# Fitting a nanobody to a thioredoxin surface

How does a binder grip a surface that mixes exposed hydrophobic groups with charged side chains and bare backbone? Covering the oily parts releases water, but any polar group buried along with them needs a new partner. That is the problem posed by this site on a thiol reductase thioredoxin from unclassified Halobacteriales.

Target sequence: MSVRLKDFYADWCGPCKTQDPILEEVEEDWEAVEFQKVNVDEQQETANEYQVRSLPTLVVENDEGVVERFIGVTQRDDIETALERASA

Starting nanobody: QVQLVESGGGLVQAGGSLRLSCAASGITSNIVFMGWYRQAPGKERELVAGIQLSDGETYYADSVKGRFTISRDNAKNTVYLQMNSLKPEDTAVYYCAAVLETPYYLFYWGQGTQVTVSS

In silico complex, binder last:
Amino acid sequence: MSVRLKDFYADWCGPCKTQDPILEEVEEDWEAVEFQKVNVDEQQETANEYQVRSLPTLVVENDEGVVERFIGVTQRDDIETALERASA
Amino acid sequence: QVQLVESGGGLVQAGGSLRLSCAASGITSNIVFMGWYRQAPGKERELVAGIQLSDGETYYADSVKGRFTISRDNAKNTVYLQMNSLKPEDTAVYYCAAVLETPYYLFYWGQGTQVTVSS
Repeated sequence: MSVRLKDFYADWCGPCKTQDPILEEVEEDWEAVEFQKVNVDEQQETANEYQVRSLPTLVVENDEGVVERFIGVTQRDDIETALERASA
Repeated sequence: QVQLVESGGGLVQAGGSLRLSCAASGITSNIVFMGWYRQAPGKERELVAGIQLSDGETYYADSVKGRFTISRDNAKNTVYLQMNSLKPEDTAVYYCAAVLETPYYLFYWGQGTQVTVSS
């Protein structure tokens, strides 16, 4: 099962910067997951496809579709729970 | 309810200028970012120019740098886009966006104003 995490952000988004170190720590422990950063100002098509209307937004998905969606700064434990669910 | 009203669009010859304005009303929390996005036929909406309201930092698409200038009237919750040296490639619907601070940043959009640049 291919697992991906999309991190929707913008350069002017302060809370997105708070999210960054949390995702960096998760990424170190979850090397099989593809972590993708999506700048909503440069990749509007992708932001629209995922109906992103707020920042930060994280989307965890696998080959079957979206598994979990997080709005606002999201802590490691919640992210990891979604990644485990997406991997099962 | 938050409303964004754009004005200033129209038809202009290449090399000409237009000034867009966007007035925000119904504001219930701090605006953290205001900006102009555009969407040409068959293309995705893209950021043209924006301003972060905490420190006045501005952001421009490479295609408009040196030609377009964003500014804000803080007293009126209004942003302006001065568009100089217009090219046919600038033809698009221009949308104003405002991002309000809530538990997370939430985007609000205007209805858009058409800019048409003829050669």

Residues are numbered sequentially along each chain, without an antibody numbering scheme. All structures and binding changes here come from a computational model of the interface, and none is measured.

At the start, the binder's three variable loops (CDR1, CDR2 and CDR3) gather around target W12. CDR3 also reaches target P15, R53 to L55, and I71, while the framework meets target D41, Q44 and E45. Each mutant is made from the running best and compared with it. Substitutions always refer to the binder.

## V99Y + Y104L + F107W

In CDR3, V99 touches target W12, and Y104 lies against target S54 and I71. F107 contacts target W12 and L55 and forms a backbone hydrogen bond with target R53. What follows from enlarging 99 and 107 while shrinking 104?

Prediction: This mutant is expected to reduce affinity. The model cannot place it reliably. Crowding around W12 is plausible, though no single substitution can be blamed.

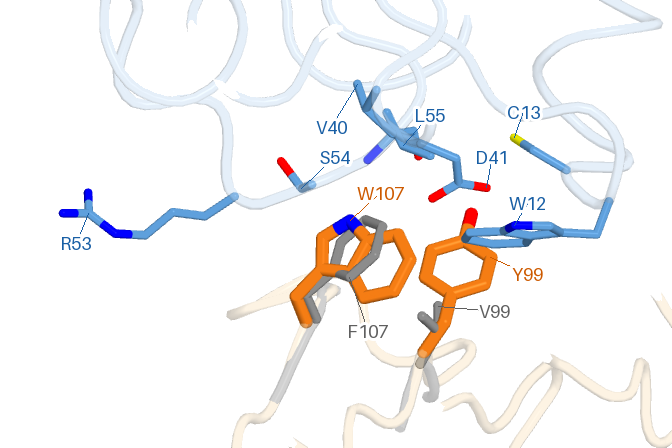
F107W and V99Y, laid onto the earlier design's pose near target W12, R53 and L55, with old side chains gray, new ones orange and target residues blue. In every panel, a dashed line is a polar contact in that particular model; the text follows the consensus of the predictions, so the two can differ.

## V99R + Y104S + F107Y

Can the same positions, which cover target W12, L55 and I71, take more polar side chains?

Prediction: A large reduction in affinity is expected, and the binding geometry is uncertain. Adding a charge and a hydroxyl beside W12 while removing the ring near I71 may undermine hydrophobic contact.

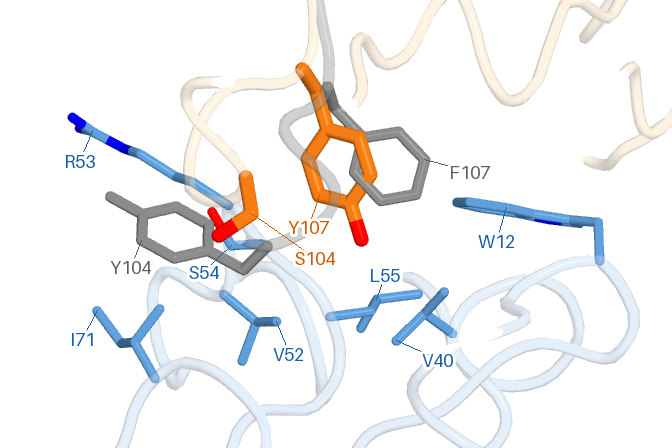
F107Y and Y104S near target W12, S54, L55 and I71.

## E57R

E57 in CDR2 makes no lasting contact with the target. Does reversing its charge matter?

Prediction: The substitution is expected to reduce affinity, and no dependable complex emerges. Although the target is acidic overall, added positive charge does not help here, and the contacts do not explain why.

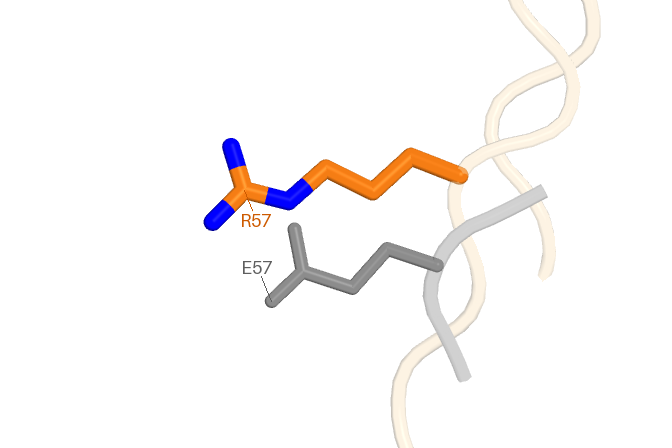
E57R, with no target residue close enough to draw.

## M34R + Q52N

M34 in CDR1 does not engage the target, and Q52 in CDR2 only grazes target W12. What does an arginine at 34 do alongside a shorter amide at 52?

Prediction: The pair is expected to enhance affinity and becomes the running best. N52 rests against W12 and hydrogen-bonds to its backbone, binder Y104 gains contact with target G72, and R34 stays out of the interface. The shorter amide may fit better, but its effect is not isolated.

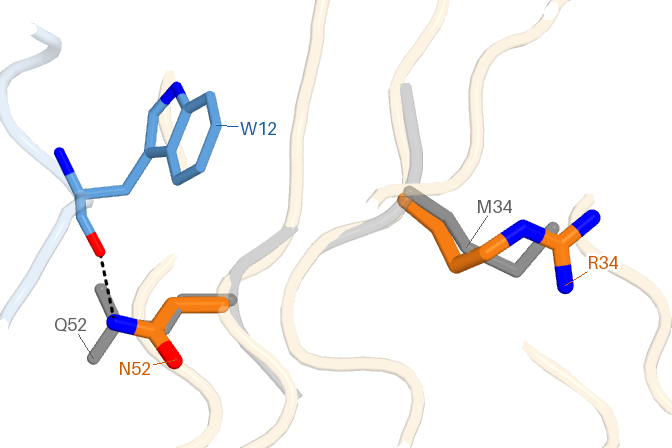
Q52N and M34R, shown with target W12.

## Y104L + F107W

Y104 now touches target S54, I71 and G72, while F107 still meets target W12, R53 and L55. How do leucine and tryptophan fare with V99 left in place?

Prediction: Affinity is expected to fall, and the mutant has no well-defined placement. The pair is thus unfavorable even without V99Y, perhaps because tryptophan is too bulky between W12 and L55.

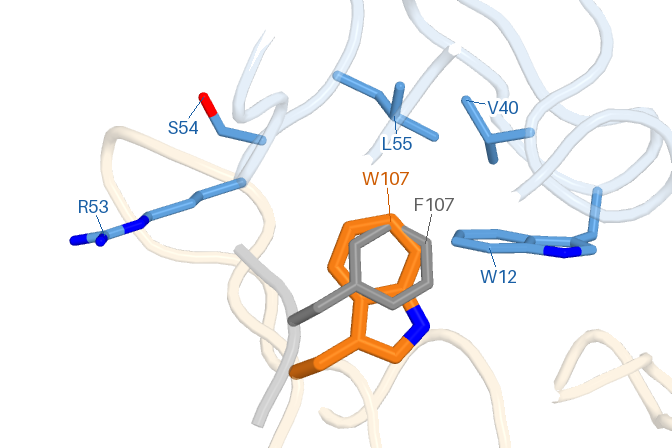
F107W near target W12, R53 and L55.

## Y105F + L106K

In CDR3, Y105 lies across target W12, C13, P15 and L55, and its backbone hydrogen-bonds to that of L55. L106 brushes target R53 and S54. What if 105 loses its hydroxyl and 106 gains a positive charge?

Prediction: The mutant is expected to reduce affinity sharply. Its position on the target is unresolved. Lysine may be repelled by R53, or the hydroxyl may matter, although it has no identified hydrogen-bond partner.

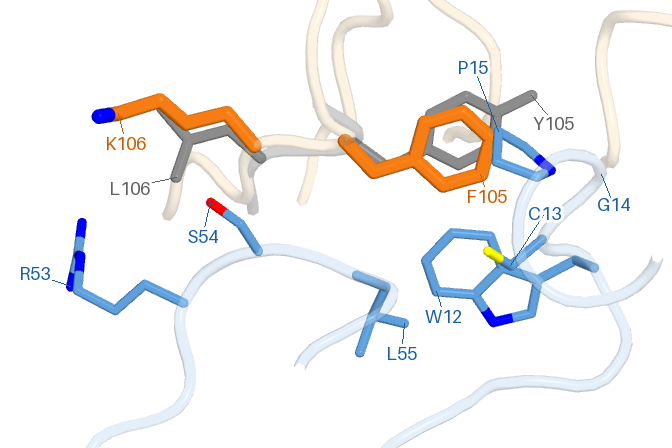
Y105F and L106K near target W12, P15, R53 and L55.

## E101D + L106E

E101 in CDR3 has no persistent target contact, and L106 sits at the fringe of target R53 and S54. What about a shorter acid at 101 and a new acid at 106?

Prediction: Enhanced affinity is expected, making this the running best. D101 remains free of the target, and E106 touches R53 and S54 only lightly. Attraction to R53 could contribute, but no salt bridge appears.

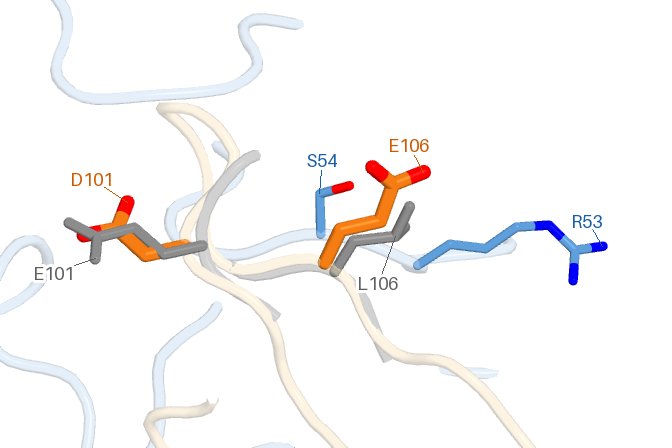
L106E and E101D, shown with target R53 and S54.

## F33Y + Y105G

F33 in CDR1 leans on target W12, and Y105 spans target W12, C13, P15 and L55. What happens when the first gains a hydroxyl and the second loses its side chain?

Prediction: This pair is expected to reduce affinity greatly, and the model finds no convincing arrangement. Glycine probably leaves a gap and loosens the backbone that pairs with L55. F33Y may add to the cost.

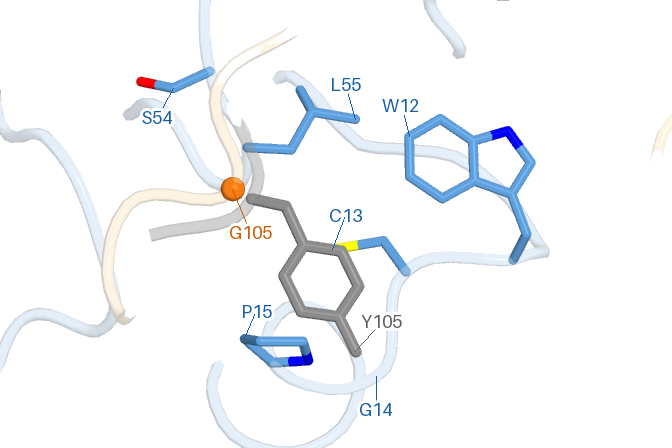
Y105G near target W12, C13, P15 and L55.

## F33V + F107Q

Both phenylalanines contact target W12, and F107 also meets target L55 and R53. Can a small hydrophobic group and an amide replace them?

Prediction: Affinity is expected to drop steeply. With no reliable complex to inspect, a reasonable inference is that removing both rings leaves W12 poorly covered.

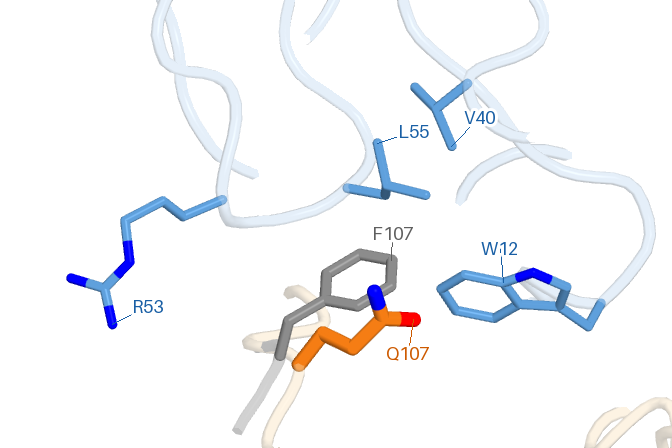
F107Q near target W12, R53 and L55.

## T102V + P103G + Y104H

In CDR3, T102 and P103 have no sustained target contact, while Y104 at this stage touches target I71 and G72. What comes of a more flexible loop with a smaller ring?

Prediction: The mutant is expected to enhance affinity and takes over as the running best. H104 lies against target S54 and I71, and binder E106 gains a hydrogen bond to that serine. V102 and G103 stay clear of the target. Replacing proline may let the loop settle differently, but the three substitutions share the credit.

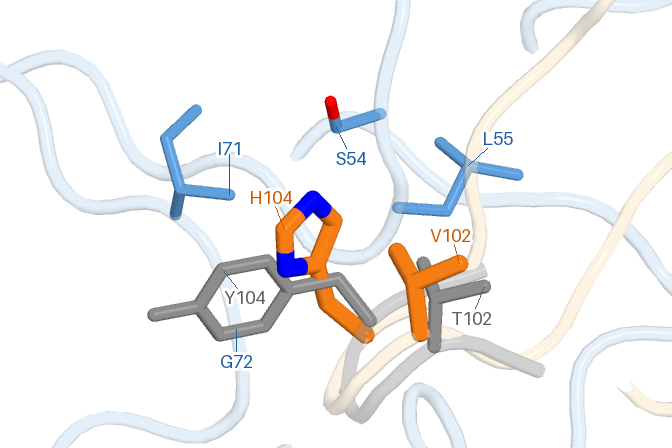
Y104H and T102V, shown with target S54, I71 and G72.

## Y105R

Y105 still covers target W12, C13, P15 and L55. Can arginine, with its flat, charged tip, stand in for the ring?

Prediction: This substitution alone is expected to reduce affinity substantially, leaving the binding mode uncertain. The largely nonpolar patch probably suits a rigid ring better than a flexible, charged chain.

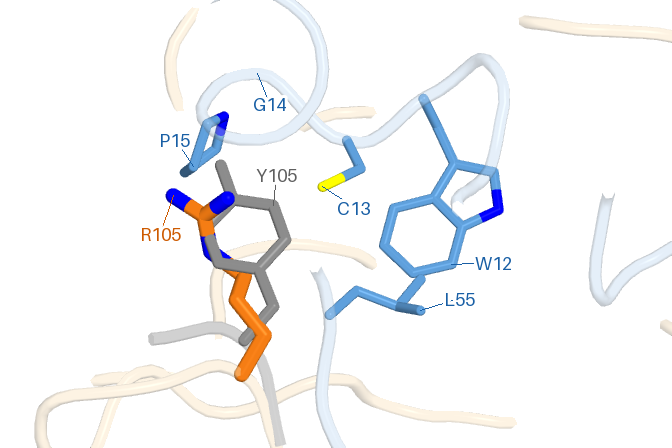
Y105R near target W12, C13, P15 and L55.

## F33W

F33 rests against target W12. What does a larger aromatic surface do there?

Prediction: A large reduction in affinity is expected. W33 still touches W12, but binder Y59 loses its contact with that residue, and the hydrogen bond from binder E106 to target S54 disappears. The bigger ring seems to shift the fit across the interface.

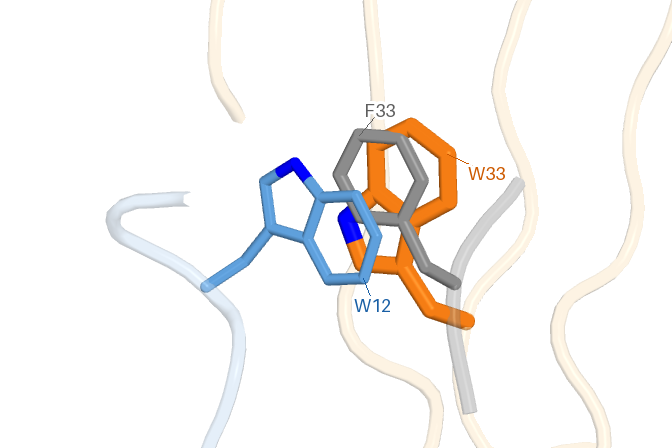
F33W beside target W12.

## V99A + E106V

V99 touches target W12, and E106 hydrogen-bonds to target S54. What if the first shrinks and the second becomes nonpolar?

Prediction: Affinity is expected to stay about the same, so the running best is retained. A99 still reaches W12, while V106 loses the hydrogen bond and only skims target R53 and S54. Unless the substitutions offset each other, neither the valine's bulk nor that bond is essential.

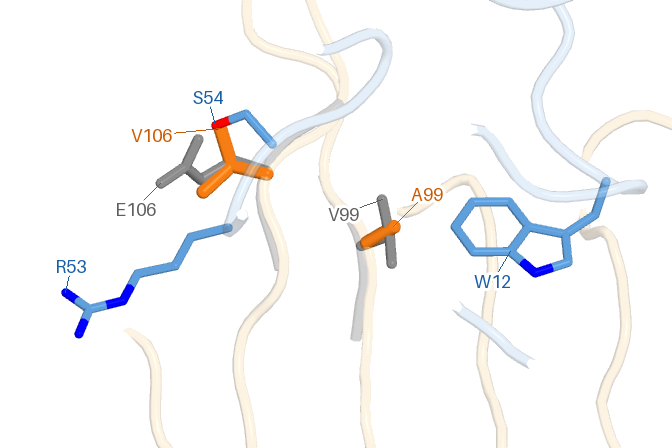
E106V and V99A near target W12, R53 and S54.

## F33L + N52H

F33 and N52 both sit against target W12. How does the binder respond to losing a ring at 33 and gaining one at 52?

Prediction: The pair is expected to reduce affinity severely. Both new residues touch W12, yet binder Y59 no longer does, and binder E106 loses its bond to target S54. As with F33W, local contact survives while the wider fit appears to suffer.

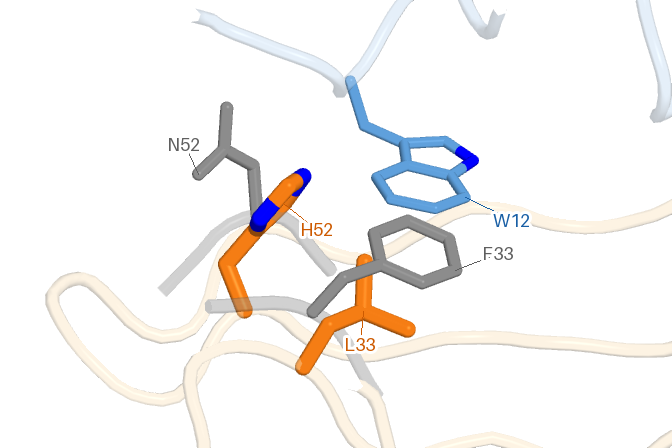
F33L and N52H beside target W12.

## N52W + Y59F

N52 and Y59, both in CDR2, flank target W12. What is the effect of making both more hydrophobic?

Prediction: Affinity is expected to fall a long way, and the model settles on no trustworthy complex. Tryptophan may not fit where asparagine does, but the lost hydroxyl at 59 could also matter.

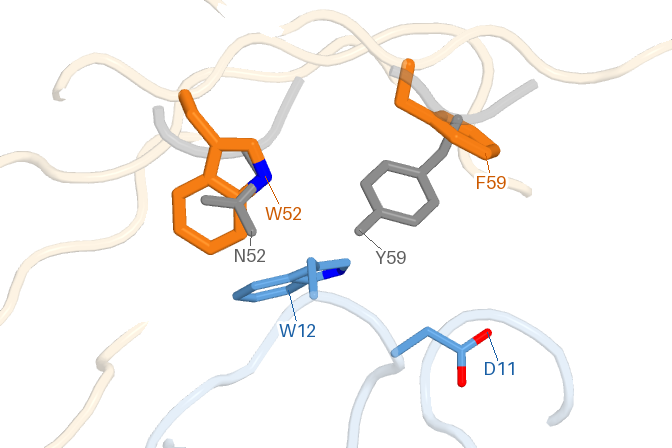
N52W and Y59F near target D11 and W12.

## F33L + N52L

What if F33 and N52, both touching target W12, each become leucine?

Prediction: This mutant is expected to reduce affinity, though less than F33L + N52H. L33 keeps its contact with W12, while L52 hardly reaches it. Since the two mutants differ only at 52, leucine seems less disruptive there than histidine, at least alongside L33.

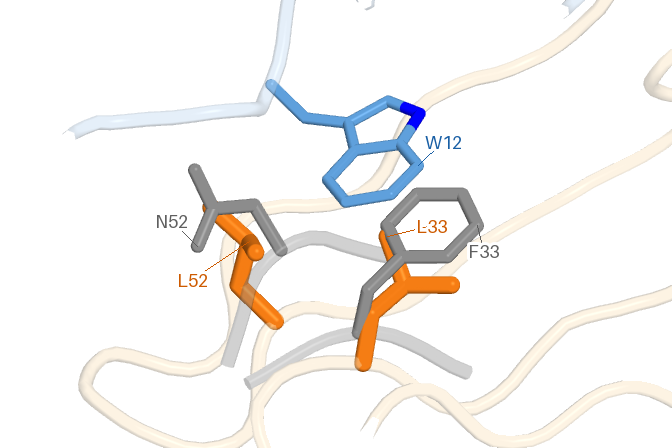
F33L and N52L beside target W12.

## S54L

The binder's own S54, in CDR2, has no regular contact with the target. Does a larger, nonpolar side chain change anything?

Prediction: The substitution is expected to enhance affinity and gives the new running best. L54 does not engage the target either, so the contacts leave this gain unexplained.

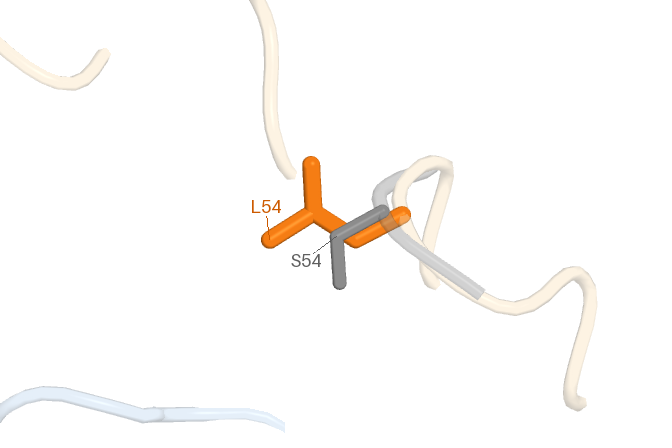
Binder S54L, with no target residue close enough to draw.

## Y59F + Y105F + F107Y

Y59, Y105 and F107 all touch target W12. Y105 also covers target C13, P15 and L55, and F107 meets target R53 and L55. What if every ring stays, but 59 and 105 lose hydroxyls and 107 gains one?

Prediction: The mutant is expected to reduce affinity drastically, and its placement is in doubt. Aromatic character alone appears insufficient, though the responsible hydroxyl cannot be singled out.

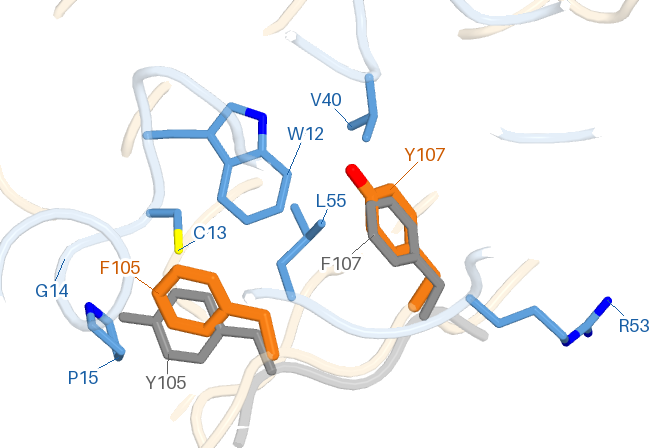
Y105F and F107Y near target W12, P15, R53 and L55.

## The resulting design

The overall best carries M34R + Q52N + S54L + E101D + T102V + P103G + Y104H + L106E. It is expected to enhance affinity greatly over the start, and its interface is modelled with confidence.

Final sequence: QVQLVESGGGLVQAGGSLRLSCAASGITSNIVFRGWYRQAPGKERELVAGINLLDGETYYADSVKGRFTISRDNAKNTVYLQMNSLKPEDTAVYYCAAVLDVGHYEFYWGQGTQVTVSS

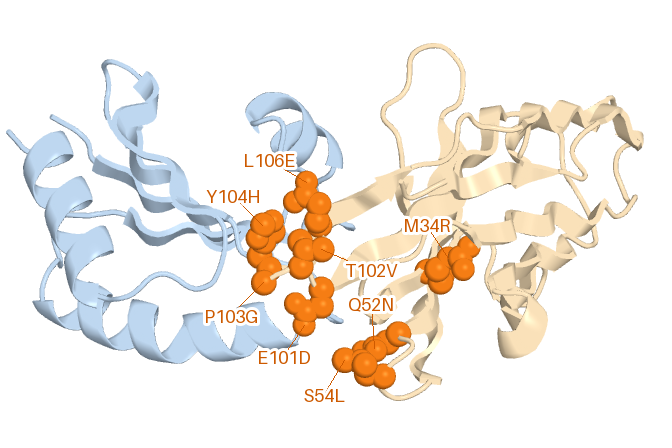
The whole final complex, with the target pale blue, the binder pale orange and side chains that differ from the start as orange spheres.

## What this target wants

The predictions favor a close-fitting enclosure of target W12 by binder F33, N52, Y59, V99, Y105 and F107. That means phenylalanine at 33, a compact amide at 52 and a small nonpolar group at 99. Tyrosines at 59 and 105 and phenylalanine at 107 are best kept, although 59 and 107 are only changed in combination. Y105 also covers target C13, P15 and L55, and the backbones of binder 105 and 107 pair with target L55 and R53.

The edge looks more tolerant. Histidine at 104 sits against target I71 in the favored CDR3 loop, and glutamate at 106 hydrogen-bonds to target S54, though valine appears acceptable there alongside A99. In the unvaried framework, Y37 and L47 meet target D41, and E44 and E46 hydrogen-bond to target N48 and Q44, respectively.

The predictions argue against larger rings around W12, stripping away the existing rings, and arginine at 57 or 105. They also favor looking beyond direct contacts, since leucine at binder position 54 improves computed affinity without any lasting contact with the target.